# Changing a nanobody against the FDX-ACB domain

The target is the FDX-ACB domain of the phenylalanine–tRNA ligase beta subunit from *Mycoplasma mycoides* subsp. *mycoides* SC.

Target sequence: SKFQSSSRDLTIEISNDLTYQKVLFNALSDVKYLKSHKIVDLYLDDNLIKNNTKALTIQFVFNDLEHQLTENEINQEFEKIIKNIKQMKVVIR

Starting nanobody (both chains numbered sequentially): QVQLQESGGGLVQPGGSLRLSCAASGFTFDLALEYWVRQAPEKGLEWVSTILVKNGKTYYKDSVKGRFTVSRDNAKNTLYLQMNSLKPEDAAQYYCAKEVFGTSGDEYYGSEYDYRGQGTQVTVSS

Computed backbone of the complex, before any changes:
């Protein structure tokens, strides 16, 4: 794309019994302009282990081939991701 | 593909020590969790310890805390479990396991215990 990309990071606590792919499949169902997503960090502590969970930091990259995304457009799509993740009872840190 | 091989098991008296090793091949990622788990006869898998490869932080099941130490040699891509003050309840087949996050160019999450070796037997008898 000839337009610049922008990124947002989100840290979630995910059950060890649940995969990132399953979480993101549901979370991204109504999201536009998402170019890519990846895990950029892992975090554990005693409470997370006790709860059979781990914390993942996800970087989301937004871009569109037809125009330069504004901050408002990106924030709207990022808020959709946050909302969808919360509806799955996945904890956002 | 990652392949794991455990070694270092054996027979030891209560209060004794053993050091388990887990040699890994095919390692190609930045983010991973590495585990020791164990299985006694007629029991399920029990988590023992975890190391976060990126920063080396370690975590332990309460019953082994203070007695077991997990560590890693990054140059040899080898995971260790130093087991001290062994008790009869520690007797089990011990497995190392690895959960990887992402691959080169693609983002992929594994489930817990994506890879597991064949195990090494620890026996504790008086």
């Amino acid at each position: 794309s000839k337009f610049q990309s922008s990124s947002r990071d989100l840290t979630i606590e995910i059950s060890n019994d649940l995969t990132y792919q399953k979480v993101l499949f549901n979370a991204l169902s109504d999201v536009k302009y998402l170019k890519s997503h990846k895990i950029v960090d892992l975090y554990l502590d005693d409470n997370l282990i006790k709860n059979n969970t781990k914390a993942l930091t996800i970087q989301f990259v937004f871009n569109d081939l037809e125009h330069q995304l504004t901050e408002n457009e990106i924030n709207q799509e990022f808020e959709k991701i946050i909302k969808n993740i919360k509806q799955m009872k996945v904890v956002i840190r | 593909q990652v392949q794991l091989q455990e070694s270092g098991g054996g027979l030891v008296q209560p209060g004794g020590s053993l050091r388990l090793s887990c040699a890994a091949s095919g390692f190609t990622f930045d983010l991973a969790l590495e585990y020791w788990v164990r299985q006694a006869p007629e029991k399920g898998l029990e988590w023992v310890s975890t190391i976060l490869v990126k920063n080396g932080k370690t975590y332990y099941k309460d019953s082994v805390k203070g007695r077991f130490t997990v560590s890693r040699d990054n140059a040899k891509n080898t995971l260790y479990l130093q087991m001290n003050s062994l008790k009869p309840e520690d007797a089990a087949q011990y497995y190392c396991a690895k959960e990887v996050f992402g691959t080169s160019g693609d983002e992929y999450y594994g489930s817990e215990y994506d890879y597991r070796g064949q195990g090494t037997q620890v026996t504790v008898s008086s």

None of these binders was made or tested, so all structures and outcomes here are computed predictions.

## 1. What does L33T/Y108F do?

Prediction: The variant ranks worse than the starting design, which remains the baseline.

In the binder's CDR1 loop, L33 rests against target L42 and L44, while Y108 in CDR3 only grazes target Q21. The variant has no reliable pose. Smaller, more polar threonine may cover the leucines poorly, though neither change is isolated.

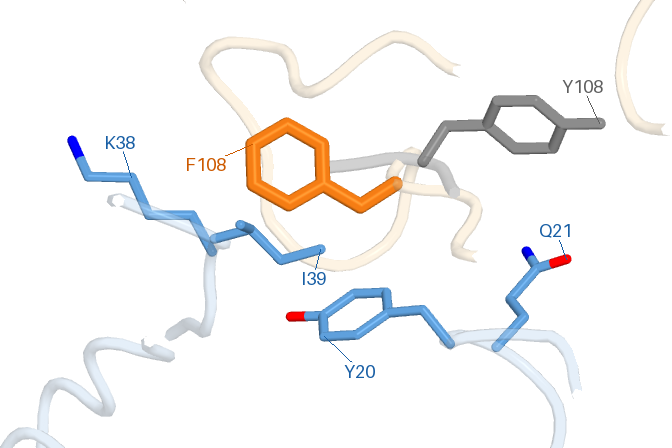
Y108F near target Y20, Q21, K38 and I39, with the old side chain gray, the new one orange and target residues blue. Dashes in these pictures mark polar contacts in a single prediction; only those that persist from model to model count as bonds in the text.

## 2. How does T50S/E107R fare?

Prediction: It scores below the baseline.

Binder T50 in CDR2 brushes target L44, and E107 in CDR3 brushes target H37 and K38. Serine removes a methyl group, and arginine could bring positive charge near a lysine. Either might matter, but the variant cannot be placed with confidence.

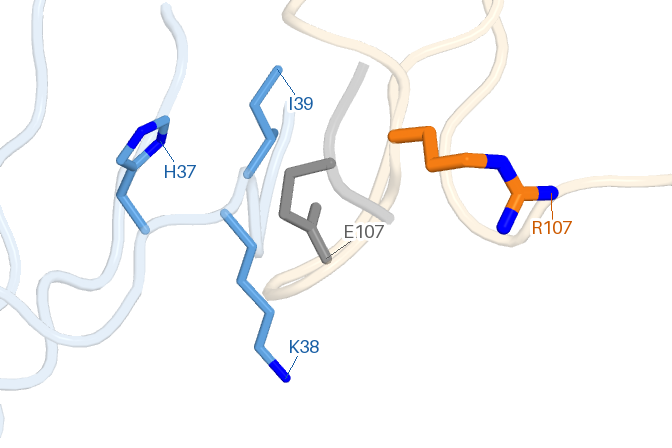
E107R, overlaid on the earlier pose, with target H37, K38 and I39.

## 3. What happens with L52R/Y108P?

Prediction: This pair is predicted to bind far worse.

Binder L52 in CDR2 lies against target L42, so arginine puts a charge at a hydrophobic contact. Proline removes the ring that skims target Q21 and may constrain CDR3. No dependable pose emerges to separate these explanations.

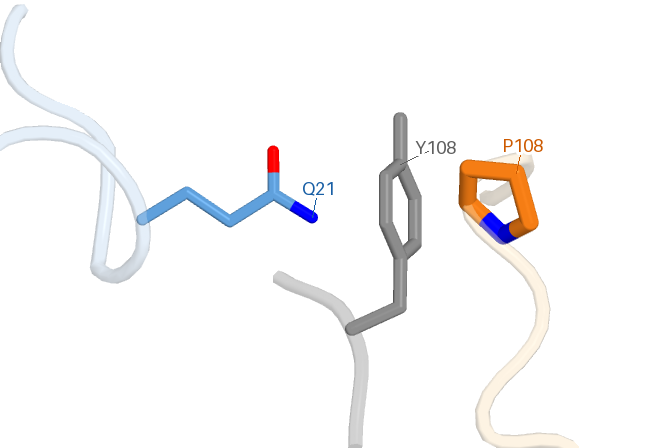
Y108P, overlaid on the earlier pose, with target Q21.

## 4. What is the effect of E112N?

Prediction: The modelled interface improves, and E112N joins the baseline.

Binder E112 in CDR3 contacts target N16 but sits near target D17, another negative charge. Neutral asparagine touches both only lightly, so relief of repulsion is a plausible explanation. The pose also shifts, and binder E99 now packs against its salt-bridge partner, target K54.

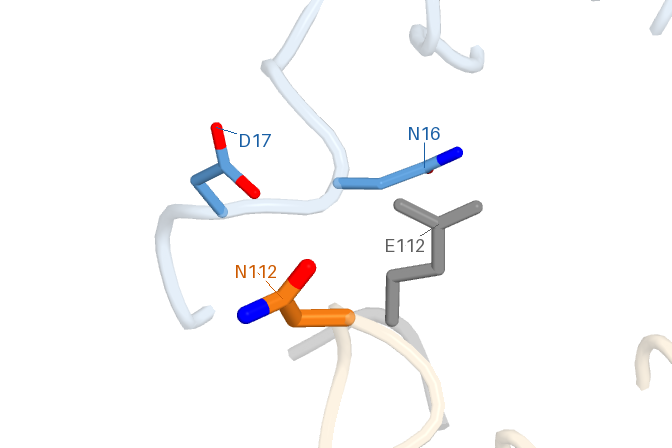
E112N with target N16 and D17, the old binder overlaid on the new pose.

## 5. How does E99L/E107D compare?

Prediction: It ranks far worse than the new baseline.

Both changes are in CDR3, and the resulting pose is uncertain. Binder E107 has no lasting target contact, whereas E99 pairs with target K54. Leucine cannot form that salt bridge, which makes E99L the likelier cause.

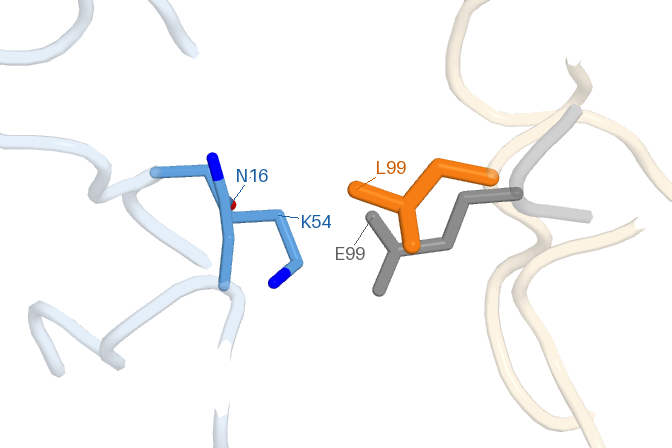
E99L, overlaid on the earlier pose, with target N16 and K54.

## 6. What comes of L33E/E107L?

Prediction: Together, the changes are expected to hurt badly.

In the baseline, binder L33 nestles against target L42, L44 and K54, while E107 has no steady partner. The variant yields no trustworthy pose. Burying a glutamate beside leucines probably costs more than the nearby lysine can repay.

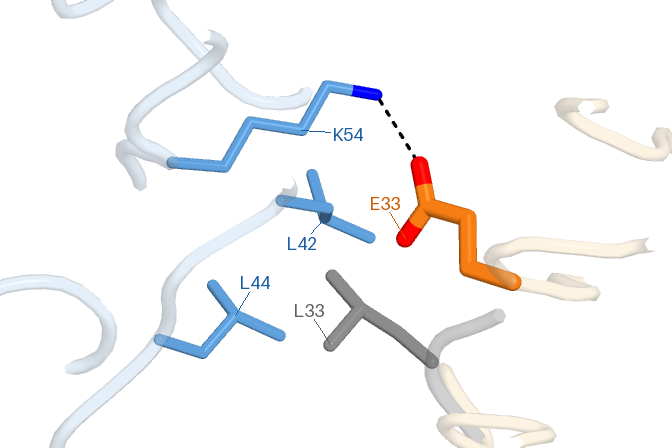
L33E with target L42, L44 and K54.

## 7. Where does T50W/K54G land?

Prediction: It scores far below the baseline.

The binder's own K54, in CDR2, forms a salt bridge with target D41 and a hydrogen bond to the backbone of target L42. Glycine removes that side chain, while tryptophan may crowd the spot where binder T50 skims target L44 and I49. Without a reliable pose, both remain suspects.

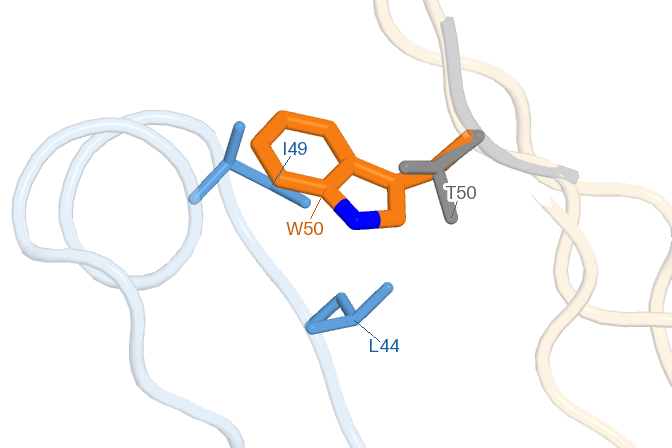
T50W, overlaid on the earlier pose, with target L44 and I49.

## 8. What does L31F/S111R do?

Prediction: The modelled interface deteriorates.

Binder L31 in CDR1 leans on target I39 and D41, but phenylalanine holds no steady contact. In CDR3, R111 touches target N16 as serine does. The pose shifts, and binder E99 loses its packing against target K54. The larger ring may fit poorly, although arginine could also drive the shift.

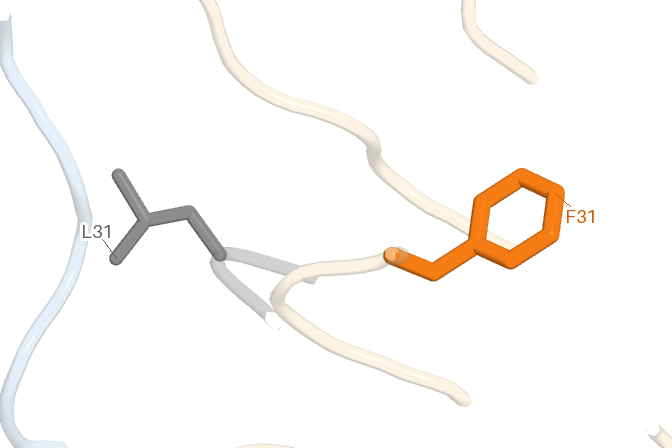
L31F, the old binder overlaid on the new pose, with no target residue close enough to draw.

## 9. How does Y59D/S111D fare?

Prediction: The variant is predicted to bind much worse.

Binder Y59 in CDR2 lies across target L44, D45 and I49 and hydrogen-bonds to the L44 backbone. Aspartate gives up the ring and may repel target D45 and D46. The second aspartate could disturb the contact with target N16, but the pose is too uncertain to tell.

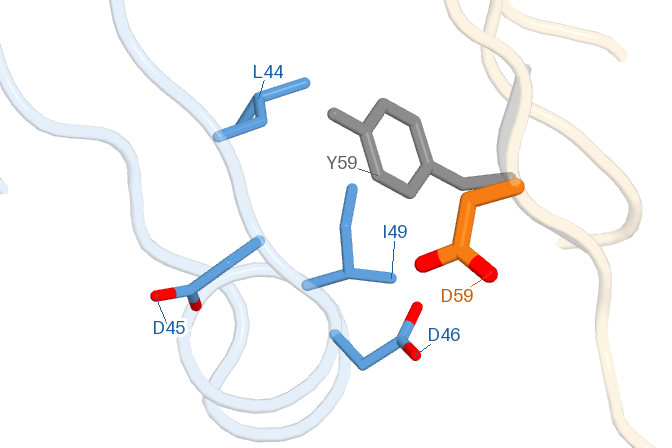
Y59D, overlaid on the earlier pose, with target L44, D45, D46 and I49.

## 10. What happens with L31W/Y59H?

Prediction: This combination ranks far worse.

No convincing pose is found. Histidine keeps a ring at binder position 59, but a smaller, more polar one that may cover target L44 and I49 less well. Tryptophan may also be too bulky for leucine's place beside target I39 and D41.

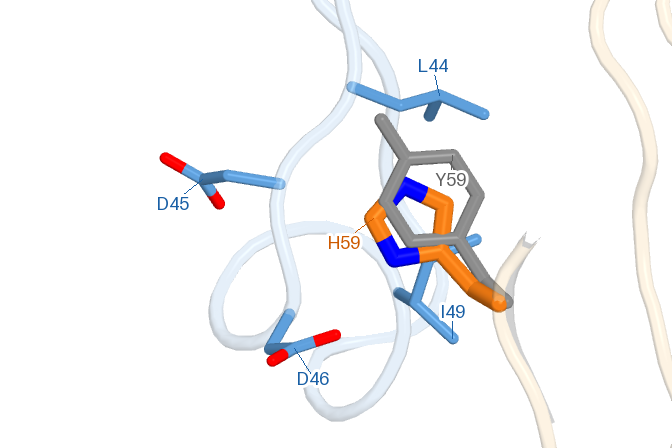
Y59H, overlaid on the earlier pose, with target L44, D45, D46 and I49.

## 11. What is the effect of Y59R?

Prediction: The change is expected to hurt greatly.

Arginine could in principle pair with target D45 or D46, yet the variant has no reliable pose. This single change shows that binder position 59 matters. It suggests that complementary charge cannot replace tyrosine's packing against target L44 and I49.

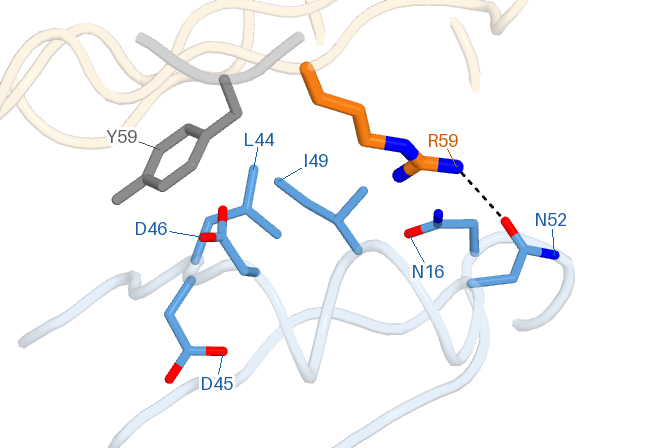
Y59R with nearby target residues, including L44, D45, D46 and I49.

## 12. How does L33D compare?

Prediction: It scores far below the baseline.

A short, charged side chain replaces the leucine that meets target L42, L44 and K54, and the binder can no longer be placed confidently. Together with the threonine and glutamate variants, this points to a need for hydrophobic surface at position 33.

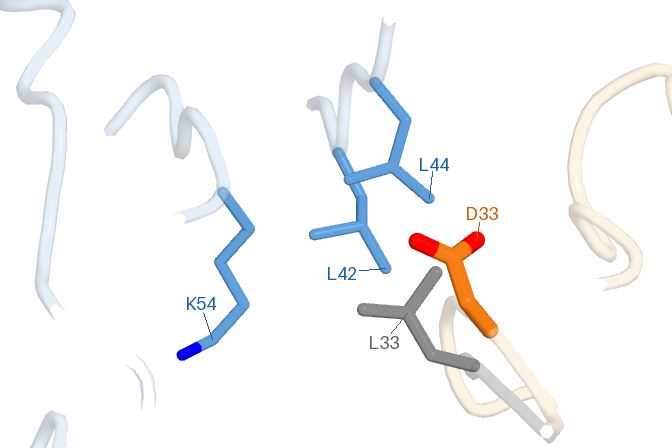
L33D, overlaid on the earlier pose, with target L42, L44 and K54.

## 13. What comes of Y59W/Y108G?

Prediction: The variant ranks better, and both changes enter the baseline.

Binder W59 gives up tyrosine's hydrogen bond to the target L44 backbone but still covers L44, D45 and I49. It adds packing and a hydrogen bond with target D46, while binder L31 gains contact with target V40. Position 108 has no stable contact before or after, so the broad indole ring with its NH donor is the likelier contributor.

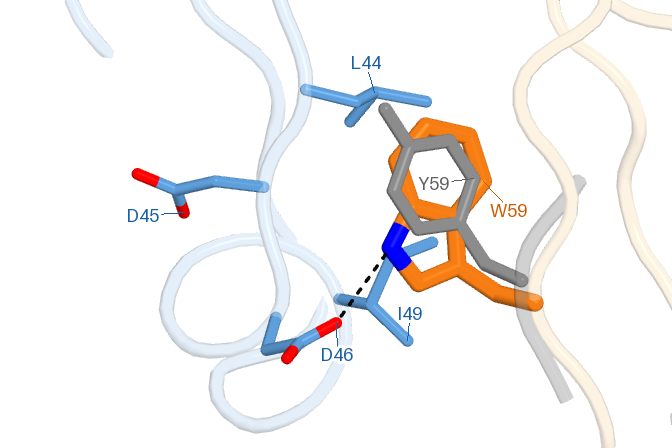
Y59W with target L44, D45, D46 and I49.

## 14. Where does W59Y/D106T land?

Prediction: It is predicted to bind worse.

Tyrosine recovers its bond to the target L44 backbone but loses target D46, and binder K54 loses its bond to the target L42 backbone. CDR3 position 106 has no steady contact either way. Since G108 is still present, the result supports a role for W59, though D106T could contribute.

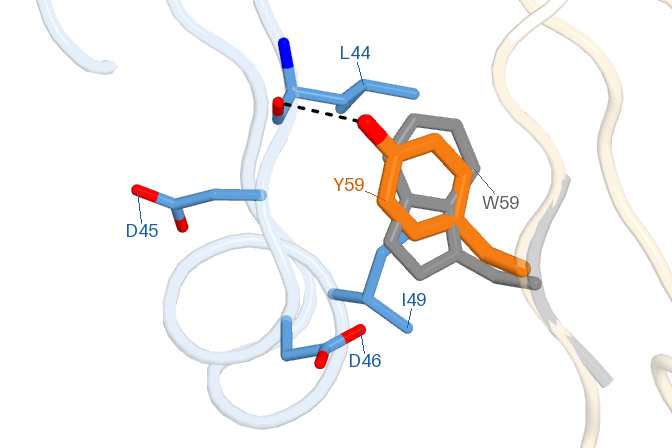
W59Y with target L44, D45, D46 and I49.

## 15. What does G105F/S111N do?

Prediction: It ranks about the same, and the baseline stays.

Binder S111 packs against and hydrogen-bonds with target N16, whereas asparagine touches target T19 instead. Neither residue at CDR3 position 105 engages the target steadily. This part of the interface seems able to trade contacts at little cost.

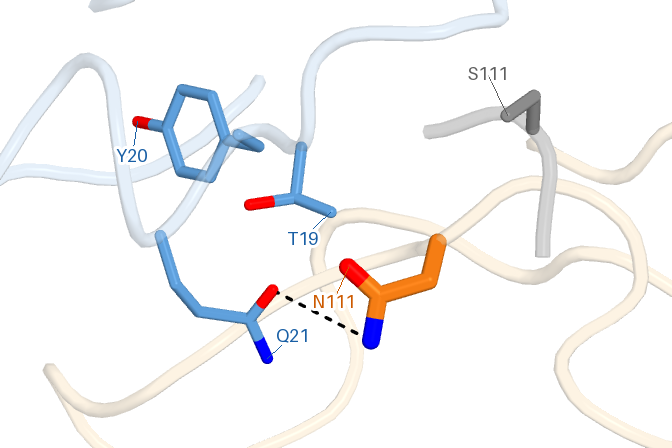
S111N with target T19, Y20 and Q21, the old binder overlaid on the new pose.

## 16. How does L33F/E107Y fare?

Prediction: It scores above the baseline, and both changes are carried forward.

Binder L33 meets target L42 and L44 in the baseline, and F33 extends that coverage to target K54 and L56. Meanwhile, binder L31 loses target I39 and binder F101 loses target K54. Position 107 still lacks a steady partner, so the gain plausibly comes from the ring filling the hydrophobic patch, although it is not tested alone.

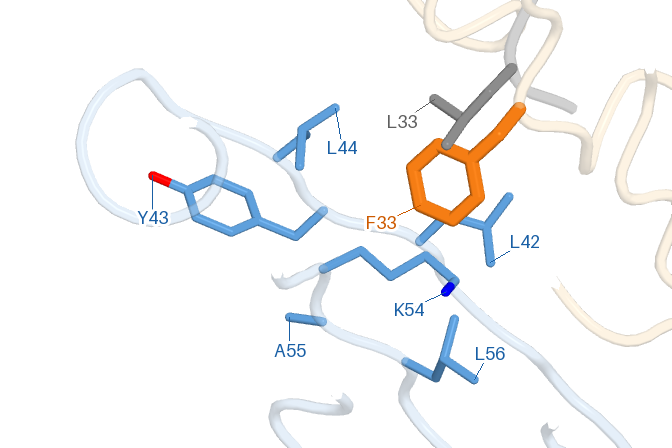
L33F with nearby target residues, including L42, L44, K54 and L56.

## 17. What happens with F101E/Y109H?

Prediction: The modelled interface deteriorates sharply.

Binder F101 in CDR3 covers target I39, L42 and L56, while glutamate contacts target K38 instead. Position 109 trades glancing contacts with target Y20 and Q21 for one with K22. Binder Y107 and N112 pick up contacts with target Q21 and N16 respectively, and W59 loses its packing on target D46. Uncovering the hydrophobic patch is probably the main cost.

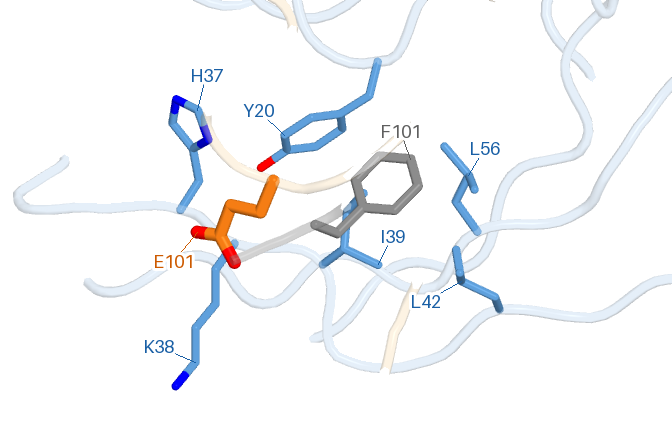
F101E with nearby target residues, including K38, I39, L42 and L56.

## 18. How does F33L/W59Y compare?

Prediction: This pair ranks far worse.

Both positions return to their starting residues. Binder L33 now reaches only target L42, Y59 regains its backbone bond but lacks the contacts with target D46, and binder L31 loses target L42. The drop suggests that the larger aromatics matter together, without showing each one's share.

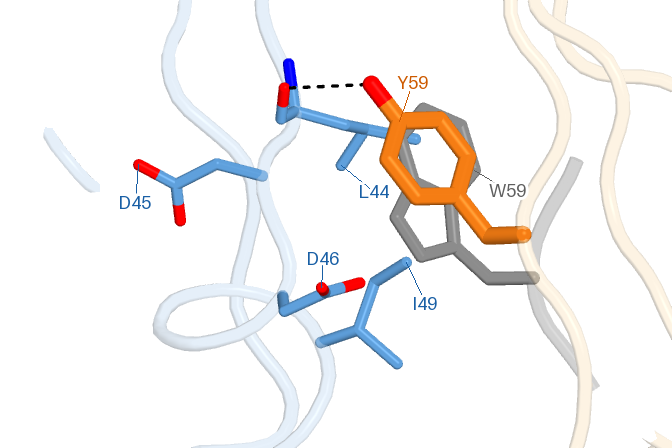
W59Y with target L44, D45, D46 and I49.

## 19. What comes of W59L/S111T?

Prediction: The changes are expected to hurt, and the baseline stands.

Binder L59 touches the same target residues as tryptophan but cannot make its hydrogen bond to D46. T111 loses serine's contact with target N16 and its bond to target K54. Elsewhere, binder L52 moves from target L42 to L44, binder K57 bonds to the L44 backbone, and binder K65 forms a salt bridge with target D46. These additions apparently fail to offset the losses.

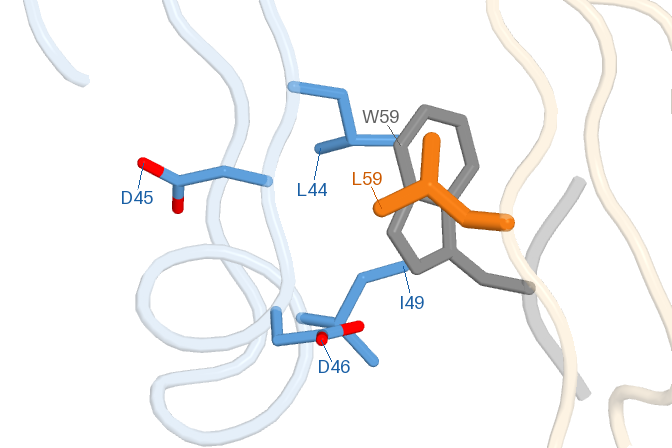
W59L with target L44, D45, D46 and I49.

## What this target wants from a binder

The best design is variant 16, which carries L33F/Y59W/E107Y/Y108G/E112N. It ranks far better than the start, and its predicted interface is moderately confident.

Final sequence: QVQLQESGGGLVQPGGSLRLSCAASGFTFDLAFEYWVRQAPEKGLEWVSTILVKNGKTWYKDSVKGRFTVSRDNAKNTLYLQMNSLKPEDAAQYYCAKEVFGTSGDYGYGSNYDYRGQGTQVTVSS

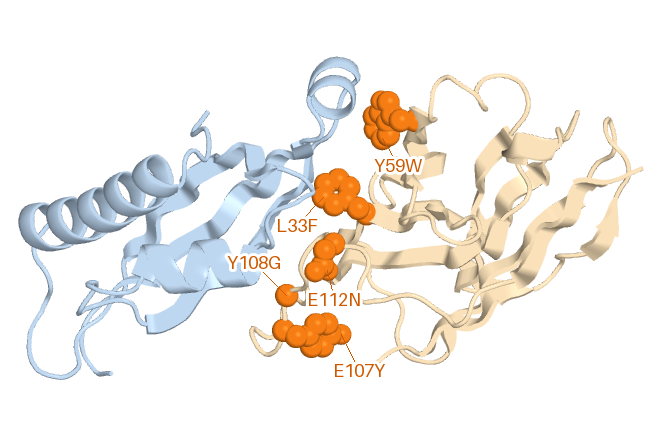
The final complex, with the target pale blue, the binder pale orange and side chains that differ from the start as orange spheres.

The predictions favor hydrophobic cover over target I39, L42, L44 and L56. Binder F33 and F101 supply it, with L31 and L52 alongside. At binder position 59 they favor tryptophan, which spans target L44 to I49 and hydrogen-bonds to D46, while framework W47 also meets target I49.

Around this core, they favor matched charges: binder K54 with target D41, binder E99 with target K54, and a neutral residue at binder position 112 near target D17. Binder Y107 and G108 arrive with other changes and have no demonstrated benefit of their own.

The predictions argue most directly against aspartate at binder position 33 and arginine at 59. Paired changes also suggest avoiding small polar or acidic residues at 33 and 59, an acid at 101, extra bulk at 31 and 50, a charge at 52, and the loss of either salt bridge.